# Shaping a nanobody against a DUF4404 family protein

A lone phenylalanine sits among the aliphatic and charged side chains of a helical surface on the target, a DUF4404 family protein from Luteimonas. What should a nanobody offer such a surface?

Target sequence: MLDPTVPKSRAELVERLADLRQQGILDIAEETRLLDHYDAMARDIEDEKARLEPEFERRRAEDGDEKAAAWLLEVSTEIGRRHGAATRALTDQLRVVTG

Starting nanobody: EVQLVESGGRLVRTGGSLRLSCAASGDIDSIGIMGWFRQAPGKEREVVAEIPLLLGITWHADFVKGRFTISRDNAKNTVYLQMNSLKPEDTAVYYCAAQDKDAKDPDDKHWGQGTQVTVSS

Backbone model:
């Protein structure tokens, strides 16, 4: 059974996946796909941060702190939803993780 | 539901430094942004700094820029406020706040109990 909490780090994810392998729930290929997916999401987050930081500062200058912060929360939430959906699609494809 | 617990507030002299901590617990996956607010006696609560948790883009109110720094421990559900070059005008109760990812109303926040910071001349 997968722990529903989000891992705090890549190291924690590695430990969780190793445990699932020891239980026979995952094989090596599935572990690799999940780790590659995690790493791709982390890279996308850094790319989004670099793209969004100048826009956030522009909005602070034009619209003030409160409106800019609200915009940043909205965009951050949408990025998180996209990553969550991609994660669920991958885990659904890996039938072996259904408990 | 989310619980926020602040710590670190104390009496310090002008020019001193202080670090505040805010530990989040409960439904922490629902949180989109955390921040620090302060309220001096007889004044309205005002934002000091915020950090959206996914992206980590920090921002600070102009009146503390260059003196205060918000940060987050990525392995923990804790945010910090490093306060340097403290002035008597910084005397206030400092509150930790969290806003959910889907929040539409900026006034719909989870609040900690507050921690008193007093800066003596």
């Amino acid at each position: 059974m997968l722990d529903p909490t989000v891992p705090k780090s890549r190291a924690e994810l590695v430990e969780r996946l190793a445990d699932l392998r020891q239980q026979g729930i995952l094989d090596i290929a599935e572990e690799t796909r999940l780790l590659d997916h995690y790493d791709a999401m982390a890279r996308d987050i850094e790319d989004e941060k670099a793209r969004l930081e100048p826009e956030f500062e522009r909005r602070r200058a034009e619209d003030g702190d409160e409106k800019a912060a609200a915009w940043l929360l909205e965009v951050s939430t949408e990025i998180g939803r996209r990553h969550g959906a991609a994660t669920r699609a991958l885990t659904d494809q890996l039938r072996v993780v259904t408990g | 539901e989310v619980q926020l617990v602040e710590s670190g507030g104390r009496l310090v002299r002008t020019g001193g430094s202080l670090r505040l901590s805010c530990a989040a617990s409960g439904d922490i996956d629902s949180i989109g942004i955390m921040g620090w607010f302060r309220q001096a006696p007889g004044k309205e609560r005002e934002v000091v700094a915020e950090i959206p948790l996914l992206l980590g883009i920090t921002w600070h109110a102009d009146f503390v820029k260059g003196r205060f720094t918000i940060s987050r421990d990525n392995a923990k559900n804790t945010v910090y406020l490093q306060m340097n070059s403290l002035k008597p005008e910084d005397t206030a109760v400092y509150y930790c706040a969290a806003q959910d990812k889907d929040a539409k109303d900026p006034d719909d926040k989870h609040w900690g109990q507050g921690t008193q910071v007093t800066v003596s001349s």

All structures and changes in binding described here are computed predictions, untested by experiment. Numbering runs sequentially along each chain and follows no antibody scheme.

The phenylalanine is target Phe56, and the binder's CDR2 loop covers it with Ile57 and Trp59, while CDR1 and CDR3 meet target Leu73. Each design is made from the running best, initially this nanobody.

## I33M

Binder Ile33, in CDR1, rests against target Leu73. What happens when methionine takes its place?

The design outperforms the starting nanobody in silico and becomes the running best. Met33 touches the same leucine, so the contacts do not explain the gain, though an unbranched, flexible chain may settle there more easily.

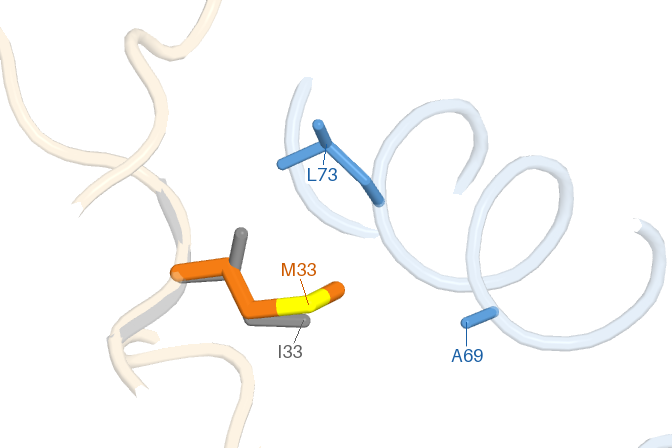
I33M beside target Ala69 and Leu73, with the old side chain gray, the new one orange and target residues blue. Dashes in these pictures mark polar contacts in a single prediction; the text goes by what most predictions agree on, which may be fewer bonds.

## L55Y and G56R

In CDR2, Leu55 lies against target Ser76 and Ile79, and Gly56 grazes target Lys49. How do tyrosine and arginine fare here?

They underperform the running best by a wide margin in silico, and no reliable binding arrangement emerges. The ring may crowd the helix, or arginine may repel the lysine, but the pair cannot be separated.

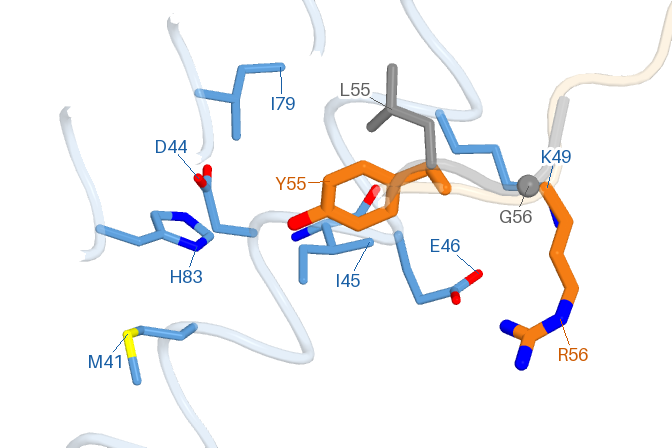
L55Y and G56R laid onto the earlier pose, with target Ile45, Lys49 and Ile79.

## I57W and W59G

Binder Ile57 contacts target Lys49, Leu52, Glu53, Phe56 and Leu72, while binder Trp59 covers target Phe56, Arg60, Asp65 and Ala69. What if tryptophan moves to 57, leaving glycine at 59?

In silico, this design underperforms severely, and its placement is uncertain. Glycine has no side chain to replace the broad indole ring, which plausibly leaves target Phe56 partly uncovered.

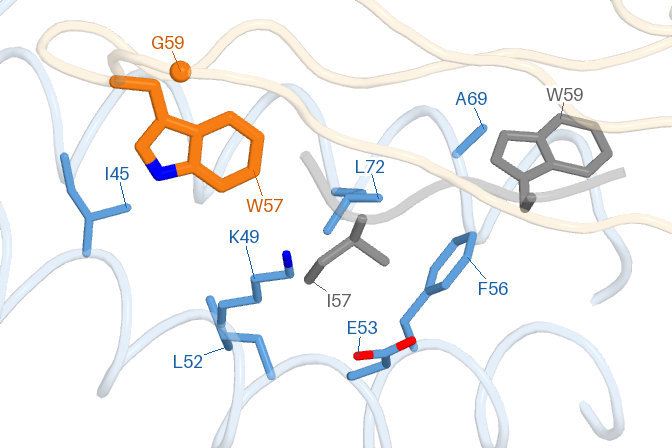
I57W and W59G laid onto the earlier pose, with target Phe56, Ala69 and Leu72.

## E50D and Q99Y

Glu50 in CDR2 brushes target Ala69, and Gln99 in CDR3 leans on target Leu73. What comes of a shorter acid at 50 and tyrosine at 99?

The pair underperforms in silico. Both keep their partners, while binder Met33 gains target Ala69 and binder Ile57 loses target Leu52. That small exchange offers no clear cause.

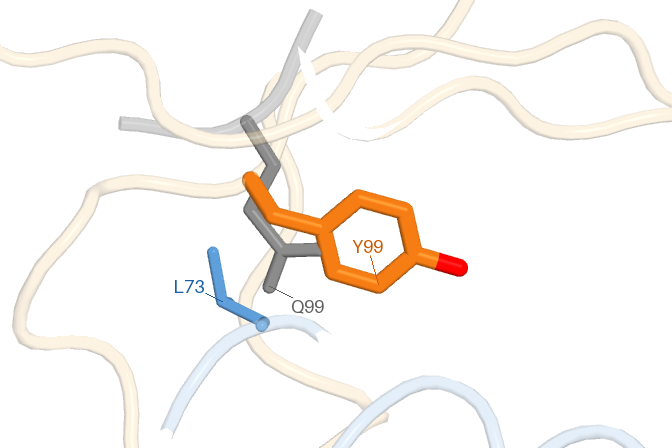
Q99Y beside target Leu73.

## D29F

Asp29 in CDR1 has no lasting contact with the target. What does phenylalanine do there?

It underperforms the running best in silico, although the ring reaches target Val6. An added contact outside the main patch may not repay the cost of putting a hydrophobic group in a largely exposed position.

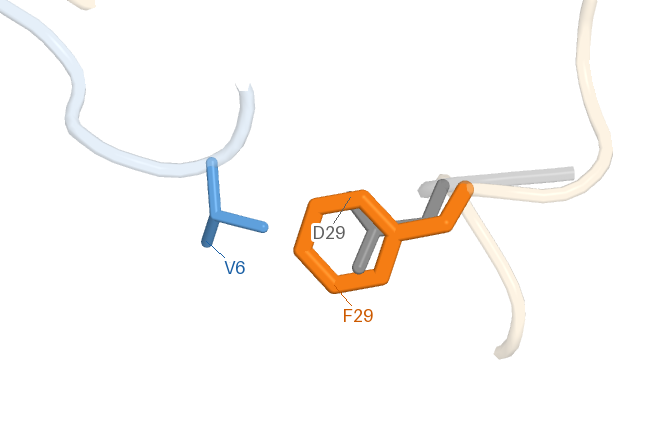
D29F beside target Val6.

## I28Y and L55R

Ile28 in CDR1 makes no consistent contact, whereas binder Leu55 meets target Ser76 and Ile79. How does the design respond to tyrosine at 28 and arginine at 55?

It underperforms heavily in silico, with no dependable pose. Both designs that replace Leu55 fare this way, suggesting that an aliphatic chain suits the spot, though each carries a second substitution.

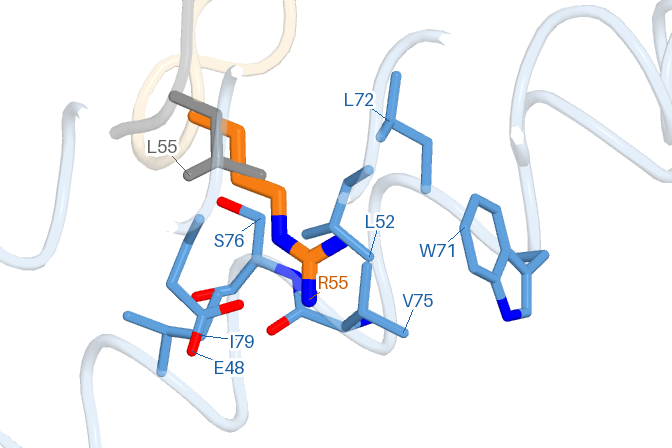
L55R laid onto the earlier pose, with target Leu72, Ser76 and Ile79.

## K101Y

Lys101 in CDR3 makes a backbone hydrogen bond to target Thr77. Does changing its side chain to tyrosine matter?

It does: the design underperforms in silico. Tyr101 keeps the bond and adds contact with target Ser76 and Thr77, so the contacts leave the loss unexplained. Lysine's charge or flexibility may be useful.

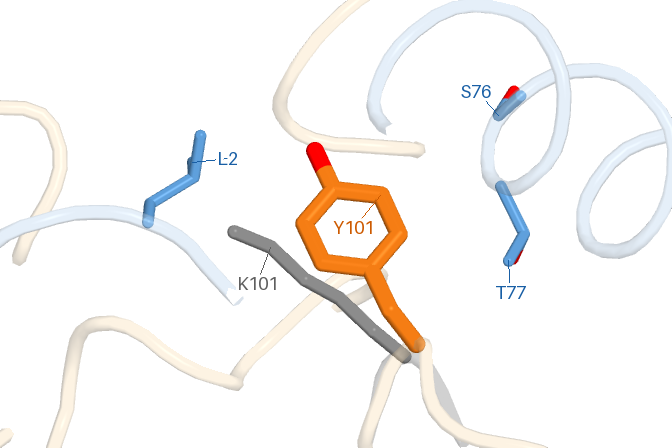
K101Y with target Leu2, Ser76 and Thr77.

## I57R and W59Q

Binder Ile57 and Trp59 cover target Phe56 and its neighbors. What follows when they become arginine and glutamine?

The design underperforms in silico and adopts a different pose. Arg57 forms a salt bridge with target Glu30 and a hydrogen bond to the backbone of target Ile25, while Gln59 skims target Gln93 and Val96. The hydrophobic pair probably helps hold the binder at its original site.

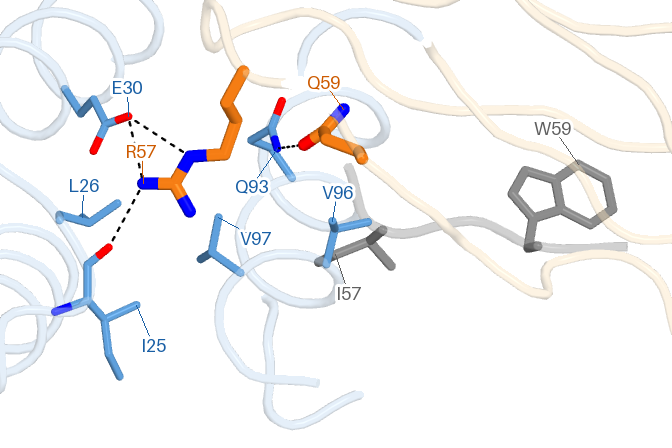
I57R and W59Q, with the old binder laid onto the new pose, near target Ile25, Glu30, Gln93 and Val96.

## G32Y and P52F

Gly32 in CDR1 just reaches target Leu73, and Pro52 in CDR2 sits against target Leu72. What do aromatic rings at both positions bring?

Together they underperform in silico. Tyr32 meets target Leu73, Phe52 meets target Phe56, Ala69 and Leu72, and the pose shifts. Binder Ile28 and Glu50 gain polar links to target Met1 and Arg60, but binder Met33 loses target Leu73, and binder Leu54 trades target Ile45 and Ile79 for Ser76. The bulk seems to displace existing packing.

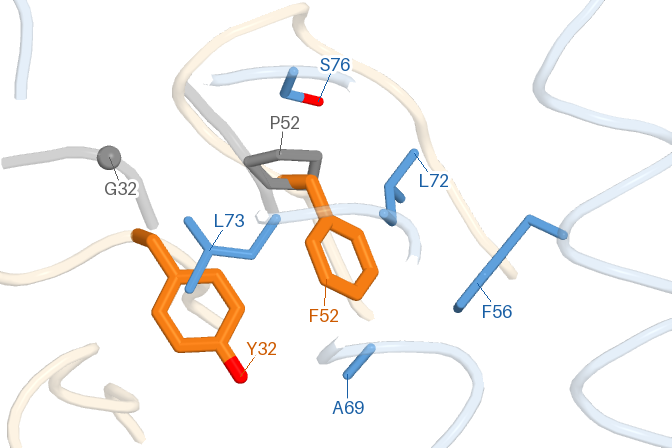
P52F and G32Y with target Phe56, Ala69, Leu72 and Leu73.

## L54P and A103S

Leu54 in CDR2 touches target Ile45 and Ile79, while Ala103 in CDR3 has no regular partner. How do proline and serine compare?

They draw about level in silico and are not kept. Pro54 meets target Ile45 and Gly80, and Ser103 grazes target Leu73. Binder Leu53 gains a backbone hydrogen bond to target Ser76, and binder Leu55 moves from target Ile79 to Glu48 and Lys49, so the loop may compensate by rearranging.

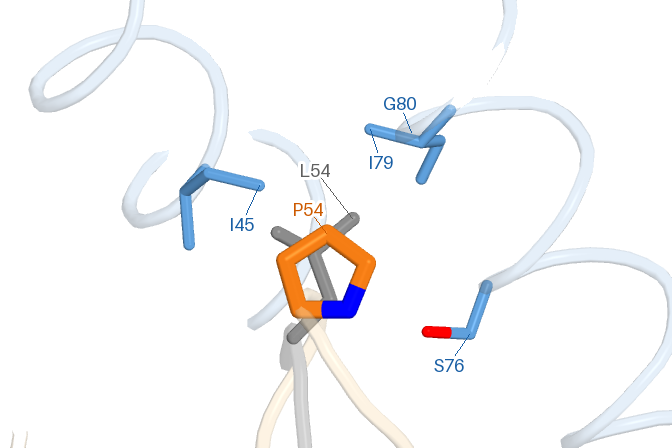
L54P with target Ile45, Ser76, Ile79 and Gly80.

## L54I and I57W

Binder Leu54 spans target Ile45 and Ile79, and binder Ile57 lies beside target Phe56. What happens with isoleucine at 54 and tryptophan at 57?

The design roughly matches the running best in silico, without replacing it. Ile54 shifts to target Ser76 and Gly80, and Trp57 keeps the old partners. Since tryptophan fits here, losing binder Trp59 is the likelier cause of the earlier I57W and W59G result.

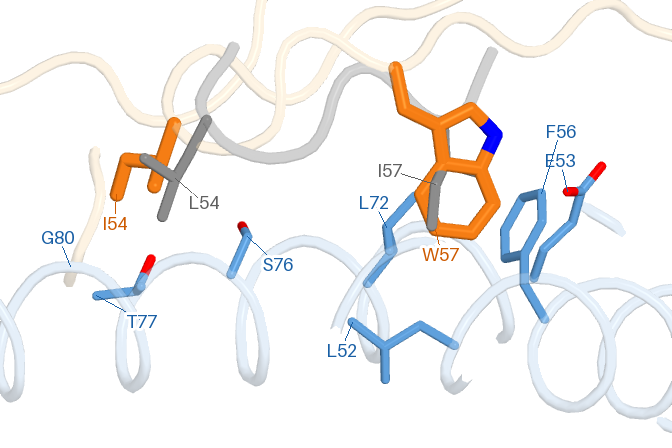
I57W and L54I with target Phe56, Leu72, Ser76 and Gly80.

## I28T

Binder Ile28 has no stable partner on the target. Does the smaller, more polar threonine make a difference?

Performance in silico is essentially unchanged, and isoleucine stays. Thr28 finds no steady contact either, as expected for a position outside the interface.

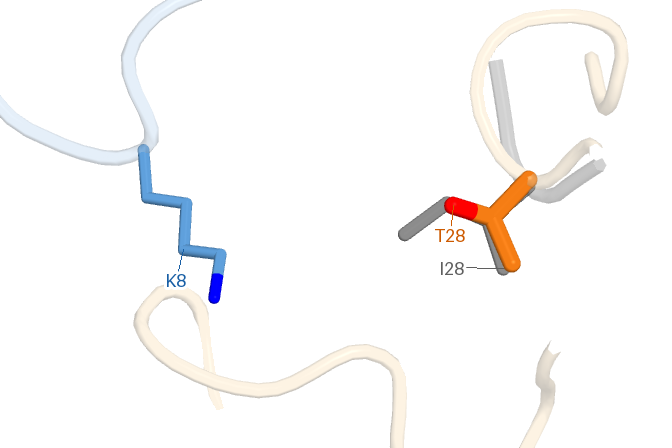
I28T with target Lys8.

## E50D and K101F

Binder Glu50 lightly touches target Ala69, and binder Lys101 has its backbone bond to target Thr77. What about aspartate and phenylalanine, respectively?

This combination greatly underperforms in silico and yields no trustworthy pose. It echoes the loss with tyrosine at 101, but E50D also appears in an earlier losing design, so either substitution could contribute.

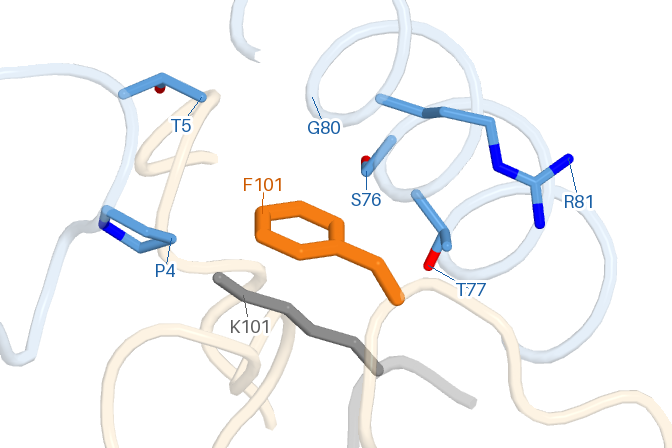
K101F with target Ser76, Thr77, Gly80 and Arg81.

## G32S and K101P

Binder Gly32 skims target Leu73, a helical turn from where binder Lys101 bonds to target Thr77. How do serine at 32 and proline at 101 perform?

They underperform in silico. Ser32 brushes target Leu73 and Thr77, and Pro101 touches that threonine without the hydrogen bond. Proline restricts the backbone and lacks an amide hydrogen, which may matter, although serine's share is unknown.

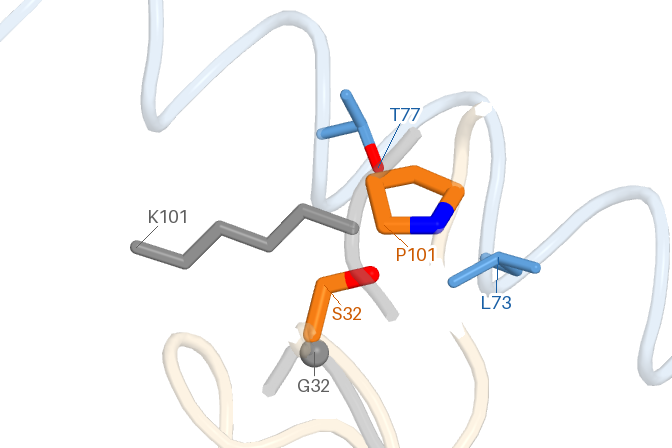
K101P and G32S with target Leu73 and Thr77.

## I28T and M33I

Binder Ile28 lacks a steady contact, and binder Met33 rests on target Leu73. What if threonine at 28 accompanies a return to isoleucine at 33?

The design underperforms sharply in silico, though both positions keep their contact patterns. Because I28T alone is neutral, the loss of methionine is the likely cause, possibly amplified by the pairing.

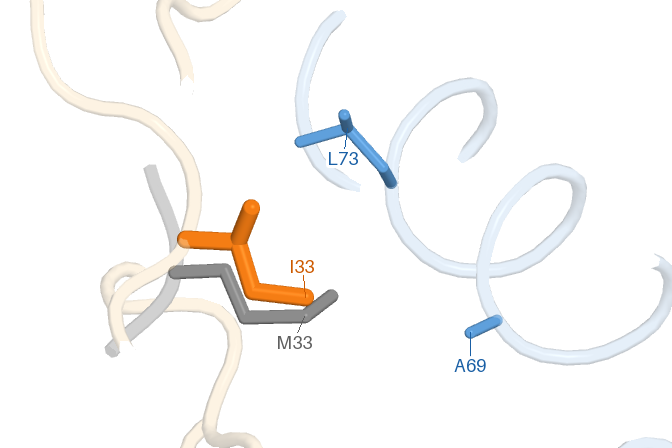
M33I with target Ala69 and Leu73.

## D100G

Asp100 in CDR3 makes only glancing contact with target Leu73. What does removing its side chain do?

The design holds about even in silico and is set aside. Gly100 still grazes the leucine, which binder Ala103 now contacts, while binder Asp102 loses a salt bridge to target Arg81. These changes may cancel.

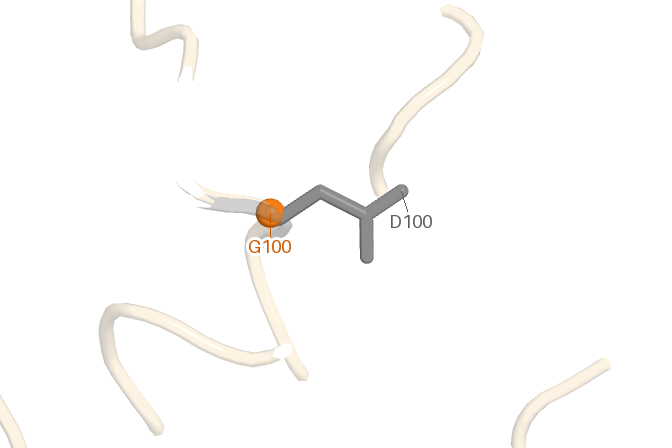
D100G, with no target residue close enough to be drawn.

## Q99R and D107S

Binder Gln99 lies against target Leu73, and Asp107, also in CDR3, has no persistent contact. What results from arginine at 99 and serine at 107?

The pair outperforms the running best in silico, and both are carried forward. Arg99 keeps the leucine contact and forms a salt bridge with target Glu66, which Ser107 brushes and binder Lys109 also pairs with. Binder Met33 gains target Leu72, and binder Pro106 gains target Ala70. A less negative loop plausibly suits the glutamate, though neither substitution is tested alone.

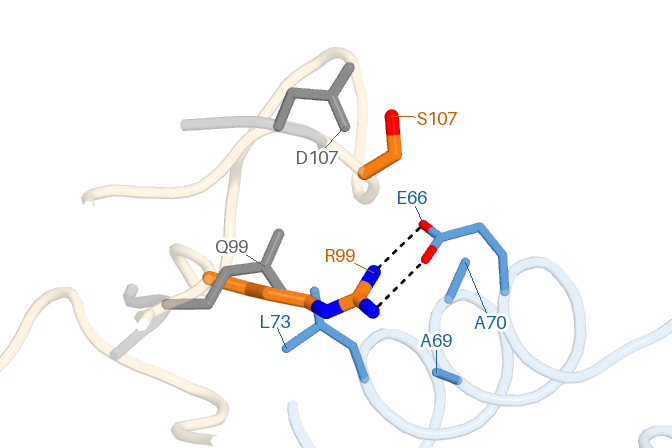
Q99R and D107S with target Glu66, Ala69, Ala70 and Leu73.

## P52A and D100L

Binder Pro52 contacts target Leu72, and binder Asp100 grazes target Leu73. Where do alanine at 52 and leucine at 100 lead?

This design outperforms in silico and becomes the running best. Both positions keep their contacts, and binder Asp62 loses a salt bridge to target Arg60, so the contacts do not account for the gain. A change in loop shape or flexibility is possible.

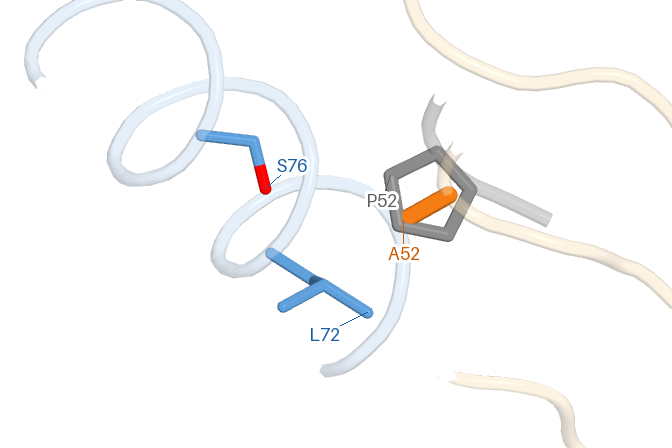
P52A with target Leu72 and Ser76.

## M33L and L54H

Binder Met33 now reaches target Ala69, Leu72 and Leu73, and binder Leu54 meets target Ile45 and Ile79. How do leucine at 33 and histidine at 54 compare?

The result is a near tie in silico, and neither is kept. Leu33 retains only target Leu73. His54 keeps the old partners and adds target Gly80 and His83, hydrogen bonding to the latter. Gains at one position may offset losses at the other.

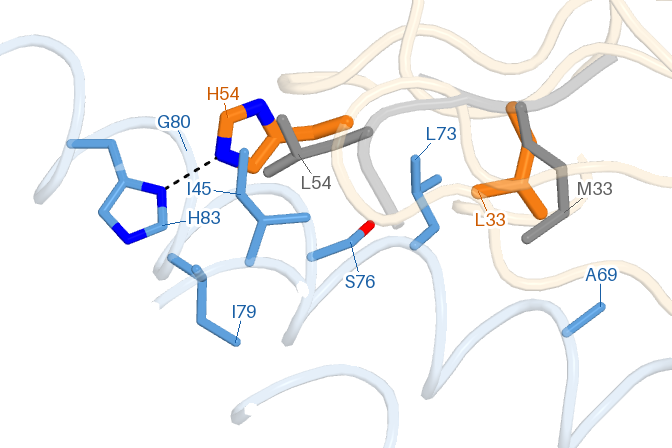
L54H and M33L with target Ile45, Leu73, Ile79 and His83.

## What the target asks of a binder

The overall best design carries I33M, P52A, Q99R, D100L and D107S, and it far outperforms the starting nanobody in silico.

Final sequence: EVQLVESGGRLVRTGGSLRLSCAASGDIDSIGMMGWFRQAPGKEREVVAEIALLLGITWHADFVKGRFTISRDNAKNTVYLQMNSLKPEDTAVYYCAARLKDAKDPSDKHWGQGTQVTVSS

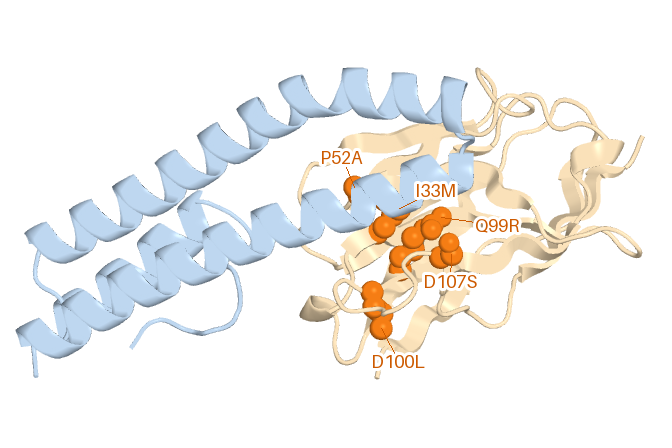
The whole final complex, with the target pale blue, the binder pale orange and side chains that differ from the start as orange spheres.

The predictions favor a hydrophobic center. Binder Trp59 and a large nonpolar residue at 57 cover target Phe56, binder Leu55 meets target Ile79, and a flexible methionine at 33 lies across target Ala69, Leu72 and Leu73. A small residue appears to suit binder position 52, while 54 tolerates several shapes in the pairs tried.

At the edge, they favor positive charge facing target Glu66, supplied by binder Arg99 and Lys109 alongside a hydrogen bond from binder Ser107. They also favor keeping binder Lys101 beside target Thr77.

They disfavor making 57 and 59 polar, removing the ring at 59, and placing aromatics at 29 or 101. With less certainty, since the substitutions come in pairs, they also disfavor tyrosine or arginine at 55, aspartate at 50, and added bulk at 32 and 52.